Redesigning a three-helix minibinder against a bacterial CIA30-domain protein

The surface covered here is a patch of strands and loops rich in arginine. R55, R81, R85 and R94 give it a strong positive charge, the loop from A120 to R123 forms one edge, and I16, V20, M21, F51 and M142 offer greasy spots between. It belongs to the target, a bacterial NADH:ubiquinone oxidoreductase intermediate-associated protein 30 domain-containing protein. All structures and binding outcomes below come from a structure prediction model; none has been measured in an assay.

Target sequence: MLDFDTAAEAELFSPIDDAVMGGVSSSRLVVEEPGIAVFSGNVSLENNGGFASVRSLPRDWGTAAAREFVLRVRGDGKRYRFNVRTPDGPSAFRYEAPIETTAGAWAEVTIPIERLEAKAFGRRVPLVGAPDPARIRSLGFMISDRQAGPFRLEIDWIAWR

The binder is a 63-residue minibinder of three helices. Helix 3 does much of the work: its D47, E50, D53, E57 and E61 form salt bridges with the target's basic residues, while L54 sits among I16, F51, R94 and M142. Helix 1 reaches V20, M21 and N48, and helix 2 lies along F121 and R123.

Starting binder sequence: MREEAIAELRRILEHFRKNGGKDIERNLEKFEKFAEELLKKGYITKDDVEQFDLAAEGILEAQ

Structure prediction before any mutation:
């Protein structure tokens, strides 16, 4: 479980935003109070931009026996994505699932690992199938879908079981 | 070298965004292979490739 009781847990996450396109979106993941991490920033559509994301340093999270991720989040009504990455080996992929939010409401979002979908350069790659739980190394959050403006997603905890 | 490779990849995606088309997914497959070749040659980094991976999703969203 990643419960964000310390700032060190959020410091594992770094922004990956649209700067490579010349975009000016920004993001961060920080602990604003003990037990709550906040994914926040601004999405700009200027300069062919339009996304913001954070990605954890790769590590062994101990997910080998897990069947699902469960996240307790409170959003702003915007749509987010939860990402995992299997960066090692010949078939390194990014896998994702949507996080729908209702402004101001805490929710537990259950994401079965078998329902995570591989993507490569925006394209779904269904023949890849779901990630091997033993090979998951990076966790992340993303906002896109032309959702311009300030965004805020509060994360109480991320669990896997 | 890296700066020039990044500018070329950016220009290609900007072209796809402006011109779109029925072959966009096939073109993004070719773009992926080009980016991987630049990575293999050492002109760009894995982080650069990931940023372009995410940027390419925006091209499909605009379609």
């Amino acid at each position: 479980m990643l419960d964000f009781d310390t700032a060190a847990e959020a410091e594992l996450f770094s922004p990956i935003d649209d700067a490579v396109m010349g975009g000016v979106s920004s993001s961060r993941l920080v602990v604003e109070e003990p037990g709550i991490a906040v994914f926040s920033g601004n999405v700009s559509l200027e300069n062919n931009g339009g996304f913001a994301s954070v990605r954890s340093l790769p590590r062994d999270w101990g997910t080998a026996a897990a069947r699902e991720f469960v996240l307790r989040v409170r959003g702003d009504g915007k749509r987010y994505r939860f990402n995992v990455r299997t960066p090692d080996g010949p078939s390194a992929f990014r896998y994702e699932a949507p996080i729908e939010t209702t402004a101001g409401a805490w929710a537990e979002v259950t994401i079965p690992i078998e329902r995570l979908e591989a993507k490569a350069f925006g394209r779904r790659v269904p023949l890849v199938g779901a990630p091997d739980p033993a090979r998951i190394r990076s966790l992340g959050f993303m906002i896109s879908d032309r959702q311009a403006g300030p965004f805020r997603l509060e994360i109480d905890w991320i669990a896997w079981r | 070298m890296r700066e020039e490779a990044i500018a070329e990849l950016r220009r290609i995606l900007e072209h796809f965004r402006k011109n779109g088309g029925k072959d966009i997914e096939r073109n993004l497959e070719k773009f992926e292979k080009f980016a991987e070749e630049l990575l293999k040659k050492g002109y760009i980094t894995k982080d650069d490739v990931e940023q372009f991976d995410l940027a390419a999703e925006g091209i499909l969203e605009a379609q």

The first design carries L54F+E57D, both on helix 3, and its predicted binding is about the same as the starting design's, which remains the best design so far. F54 keeps all of L54's contacts and adds S53. D57 keeps the salt bridges with R81, R94 and K119 but loses touch with G122. The interface changes little, which fits the flat outcome.

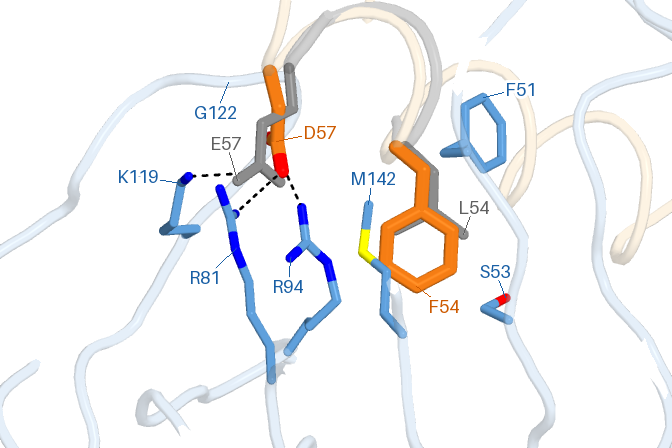
L54F and E57D on the binder, old side chains gray and new ones orange, with target residues including F51, S53, R94 and K119 in blue. Here and below, any dashes link polar atoms that lie close in one sampled model; the text goes by what most predictions agree on, which may be fewer bonds.

E29W+Q51L, on helices 2 and 3, is predicted to impair binding, so the starting design stays in place. W29 still rests on R123, as E29 did, and gains nothing new. Q51 had hydrogen-bonded to the backbone of V20; L51 touches I16 and V20 but cannot make that bond, a probable part of the cost. Contacts from I6, E25 and E50 also weaken.

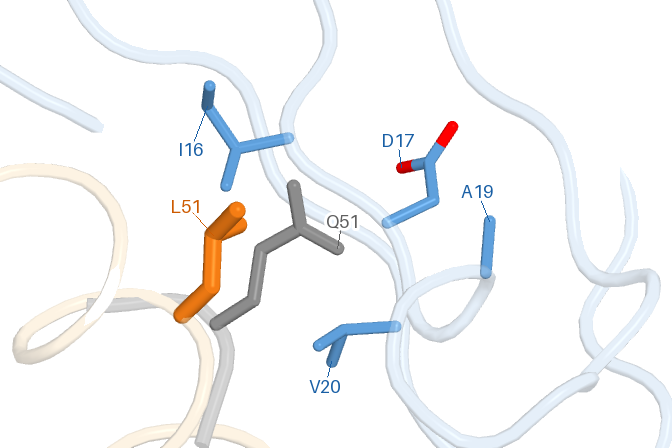
Q51L on the binder, with target residues I16, D17, A19 and V20.

Next comes D53Q+E57D+L60K, all on helix 3. It is predicted to bind worse than the starting design and is set aside. D53 had a salt bridge with R94 and a hydrogen bond to the backbone of F121; Q53 only lies against F121. D57 here pairs with R94 alone, and K60 loses R123 while keeping G122. The lost negative charge at position 53 probably matters, though three mutations came together.

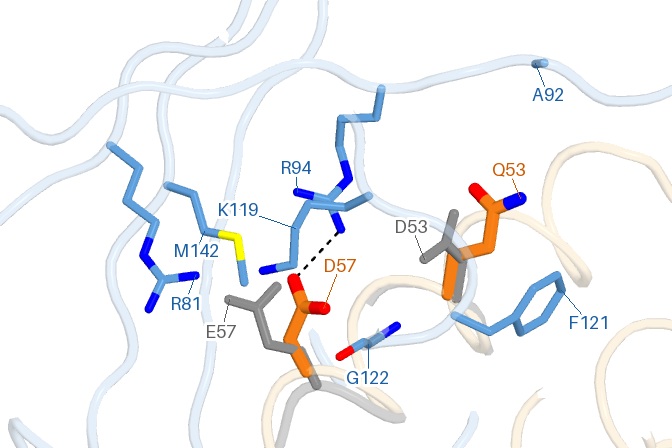
D53Q and E57D on the binder, with target residues including R81, R94, K119 and F121.

With E57D+L60E, predicted binding is essentially level with the starting design, which is kept. E60 touches G122 and R123 just as L60 did. D57 holds its three salt bridges and trades G122 for M142, while the neighboring E61 gains a salt bridge with K119. That extra pairing brings no visible benefit, and the contacts do not say why.

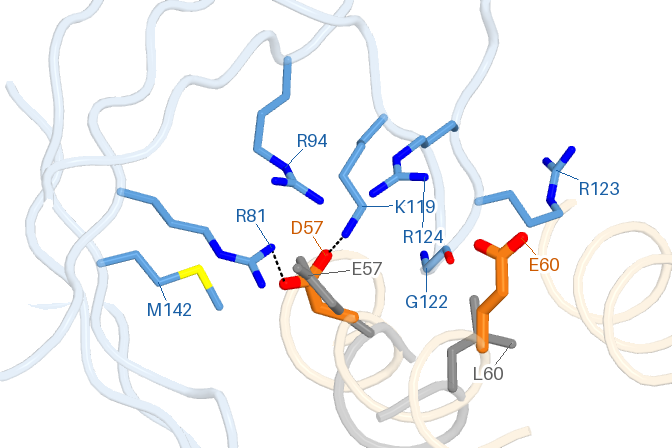
E57D and L60E on the binder, with target residues including R81, R94, K119, G122 and R123.

R10W+E32S+L54Q touches all three helices, and its predicted binding is far weaker than the starting design's, which still leads. R10 had hydrogen-bonded to the backbone of V20, E32 had paired with R123, and L54 had filled its greasy spot. The model finds no placement it trusts for the new design, so there are no reliable contacts from which to apportion blame.

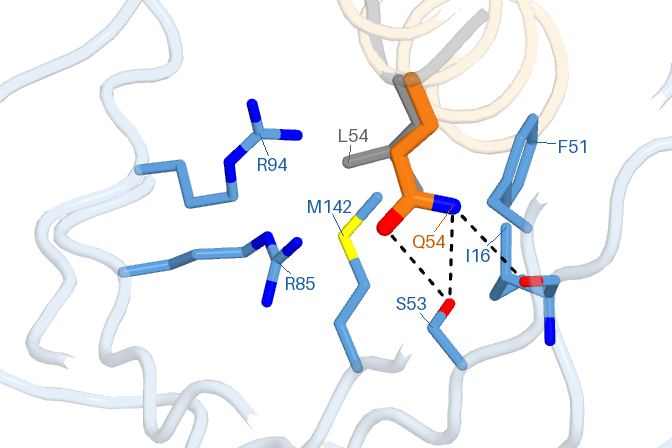
L54Q on the binder, with target residues including I16, F51, S53, R94 and M142.

L54N+E57D is predicted to improve binding, and it becomes the best design so far. N54 gives up L54's contacts with I16 and F51, keeps M142, and hydrogen-bonds to S53 and R94. D57 retains its salt bridges and its contact with G122. A short polar side chain plausibly suits the polar and charged neighbors here. The same E57D beside F54 brought no gain, which points toward N54, although N54 was not tried alone.

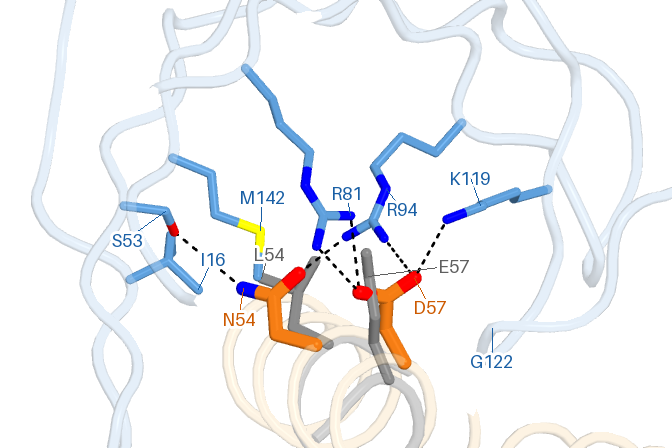
L54N and E57D on the binder, with target residues including S53, R81, R94, K119 and M142.

On that background, F31W+D57S is predicted to bind far worse, and both mutations are dropped. W31 loses F31's contact with F121. S57 hydrogen-bonds to the backbone of G122, but being neutral it cannot replace D57's salt bridges with R81, R94 and K119. That loss of charge is a likely contributor, alongside the change at position 31.

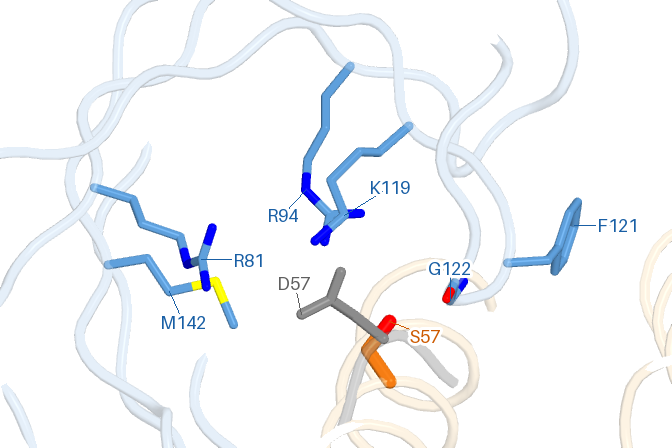
D57S on the binder, with target residues including R81, R94, K119 and G122.

A5S+G58V+L60K is predicted to bind better and becomes the best design so far. S5, like A5, has no steady contact with the target. V58 lies against G50 and F51, where G58 had no side chain to offer. K60 still touches G122 but leaves R123, a residue of like charge. The new hydrophobic contact at V58 may help, but the three mutations cannot be separated.

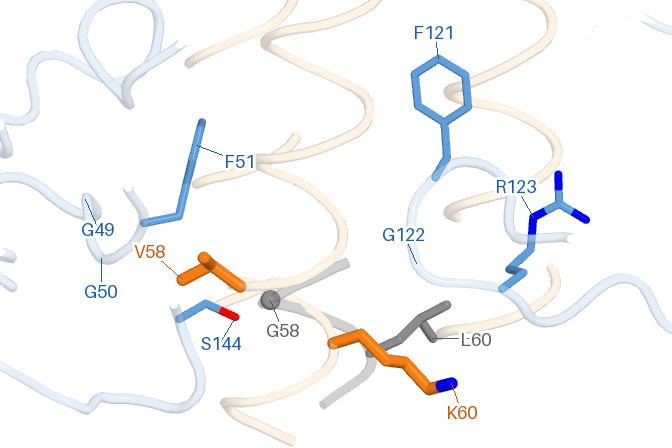
G58V and L60K on the binder, with target residues including G50, F51, G122 and R123.

N54H+K60F, both on helix 3, is predicted to impair binding, so N54 and K60 stay. H54 reaches more of the target than N54: it touches I16, F51, R94 and M142 and hydrogen-bonds to S53 and R85. F60, however, only grazes G122, and D57 loses its hydrogen bond to the G122 backbone. The weaker hold around G122 may outweigh what H54 gains.

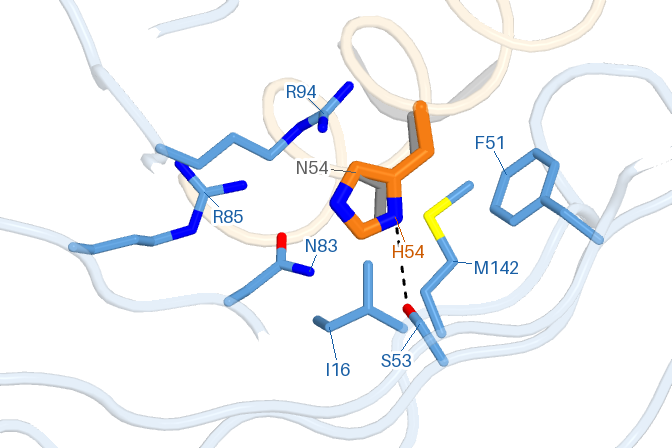
N54H on the binder, with target residues including I16, F51, S53, R85 and R94.

E14N+E32D+K60R spans the three helices and is predicted to bind worse; the best design so far is unchanged. N14 keeps the hydrogen bond to N48, D32 keeps F121 and the salt bridge with R123, and R60 still touches G122. The contacts are nearly the same as before and do not explain the drop.

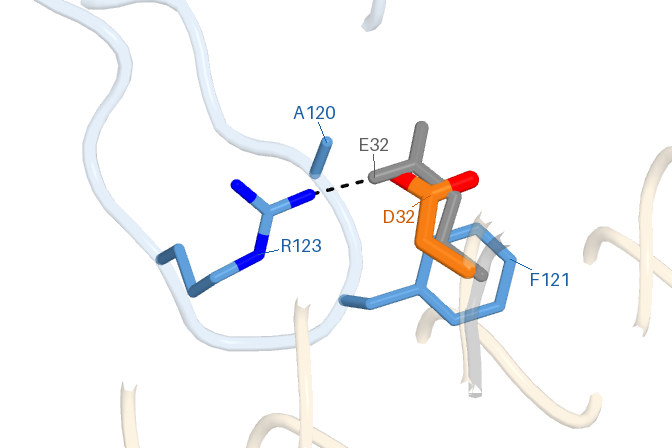
E32D on the binder, with target residues A120, F121 and R123.

For R17K+D53Y+E61I, predicted binding is weaker, and none of the three is carried forward. K17 scarcely meets N48. Y53 lies against F121 and G122 but has no salt bridges, where D53 paired with R85 and R94. I61 rests on R146 and loses E61's salt bridge with R81 and its hydrogen bonds to S144 and the backbone of D145. Removing two acids from a site so rich in arginine is a likely reason.

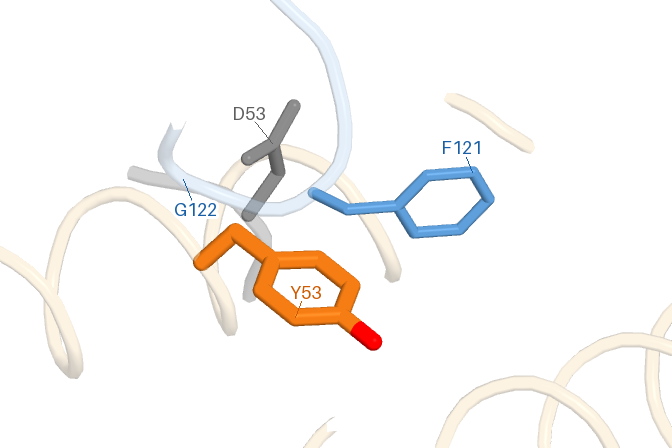
D53Y on the binder, with the old binder laid onto the new pose and target residues F121 and G122.

E25D+E36Y, both on helix 2, is predicted to improve binding, and this becomes the best design so far. D25 lies against R123, which E25 hardly met. E36 had no steady contact, whereas Y36 covers P90 and F121. An aromatic ring suits those two hydrophobic residues, so Y36 is a plausible source of the gain, though D25 may share in it.

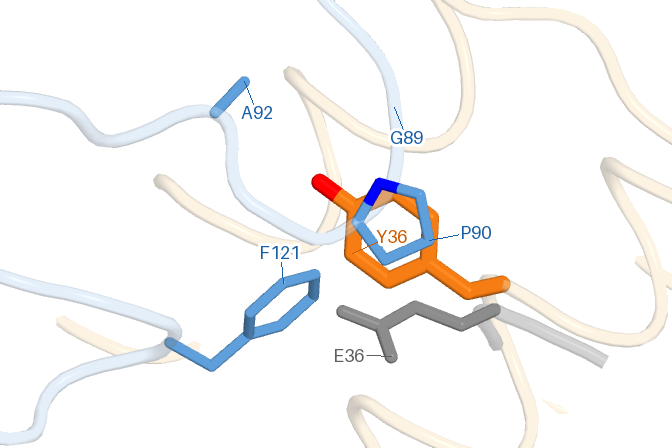
E36Y on the binder, with target residues G89, P90, A92 and F121.

Y36P+Q51F is predicted to bind far worse, and Y36 and Q51 are retained. Y36 had covered P90 and F121, and Q51 had touched I16 and V20 and hydrogen-bonded to the V20 backbone. The model cannot settle the new design on the target, so its contacts explain nothing. Proline tends to disrupt helices, which may be part of the trouble.

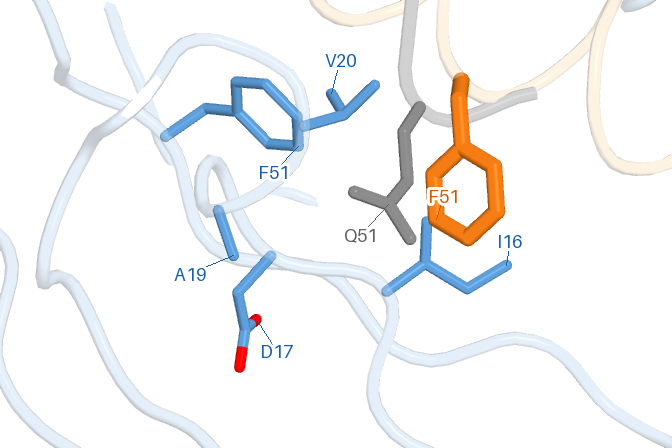
Q51F on the binder, with target residues including I16, D17, V20 and F51.

E50D+F52Y+K60P, all on helix 3, is predicted to impair binding severely, and the best design so far stands. D50 still pairs with R55 and also with R85, and Y52 keeps V20 and M21 while adding a hydrogen bond to the V20 backbone. P60 loses K60's hydrogen bond to the G122 backbone and nearly all contact there. Proline's poor fit within a helix is a reasonable suspect.

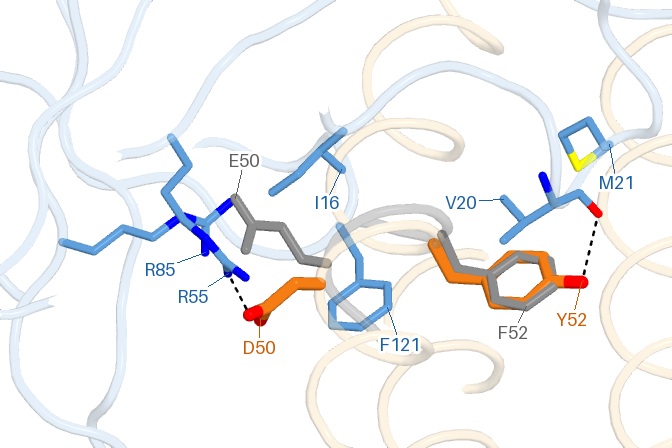
E50D and F52Y on the binder, with target residues including V20, M21, R55 and R85.

E32D+E50L leaves predicted binding about where it was, so the mutations are not adopted. D32 repeats E32's contacts with F121 and R123. L50 loses the salt bridge with R55, and D47 loses its own, but L50 touches I16 as well as R85. Hydrophobic contact with I16 may make up for the lost charge pairing.

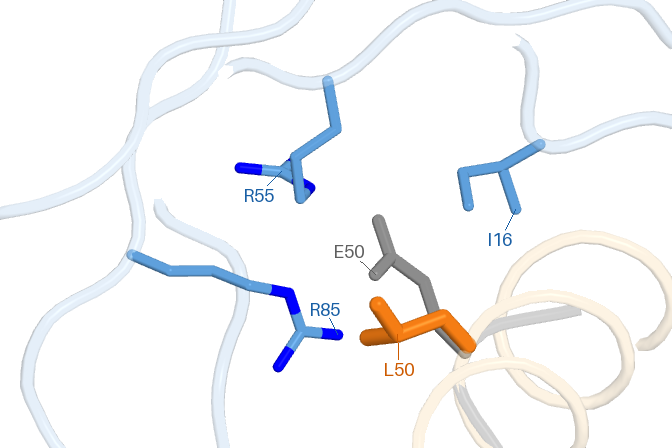
E50L on the binder, with target residues I16, R55 and R85.

L28G+E32D+E61D is predicted to bind far worse and is rejected. G28 has no side chain to lay against R123, though its backbone hydrogen-bonds to that residue. D32 again matches E32. D61 keeps the salt bridge with R81 but loses the hydrogen bonds to S144 and the D145 backbone, perhaps because its side chain is shorter. Contacts from D25 and E29 to R123 go too.

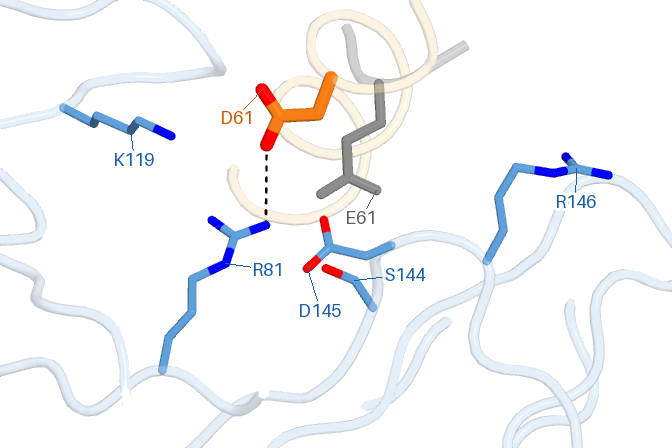
E61D on the binder, with target residues including R81, S144, D145 and R146.

The best design overall is therefore the one that gained E25D+E36Y. It differs from the start by A5S, E25D, E36Y, L54N, E57D, G58V and L60K, and is predicted to bind far better than the starting design.

Final binder sequence: MREESIAELRRILEHFRKNGGKDIDRNLEKFEKFAYELLKKGYITKDDVEQFDNAADVIKEAQ

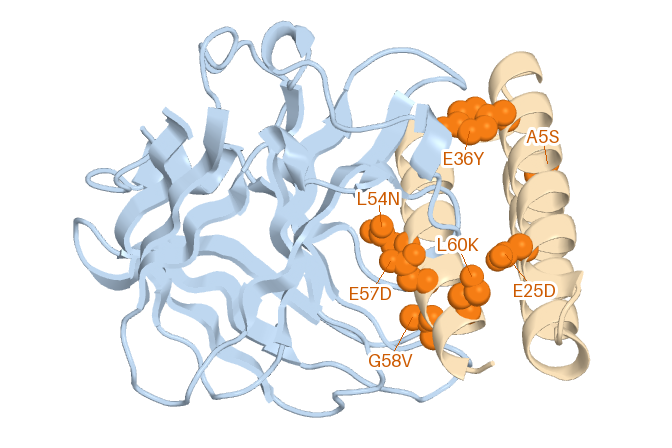
The whole final complex, target pale blue and binder pale orange, with the side chains that differ from the start as orange spheres.

What this target wants, as far as the predictions show, is a helix 3 that carries acids to its arginines. They favor D53 for R85 and R94, D57 for R81, R94 and K119, and E61 for R81, S144 and D145; every design that replaced D53 or E61, or made position 57 neutral, did worse, always with other mutations present. Position 50 is less strict, since leucine was tolerated there. Q51 looks worth keeping for its bond to the V20 backbone, as both hydrophobic replacements came with losses. At position 54 the predictions favor asparagine over the leucine, phenylalanine, glutamine and histidine tried, though never in isolation. Hydrophobic side chains appear useful where they meet hydrophobic target residues: V58 at F51, and Y36 at P90 and F121. Position 60 favors lysine beside G122, while the designs with phenylalanine, arginine or proline there fell back. The predictions also advise against proline at the helix positions tried, 36 and 60, and against giving up L28 or F31, with the caution that each of those losses came in a combination.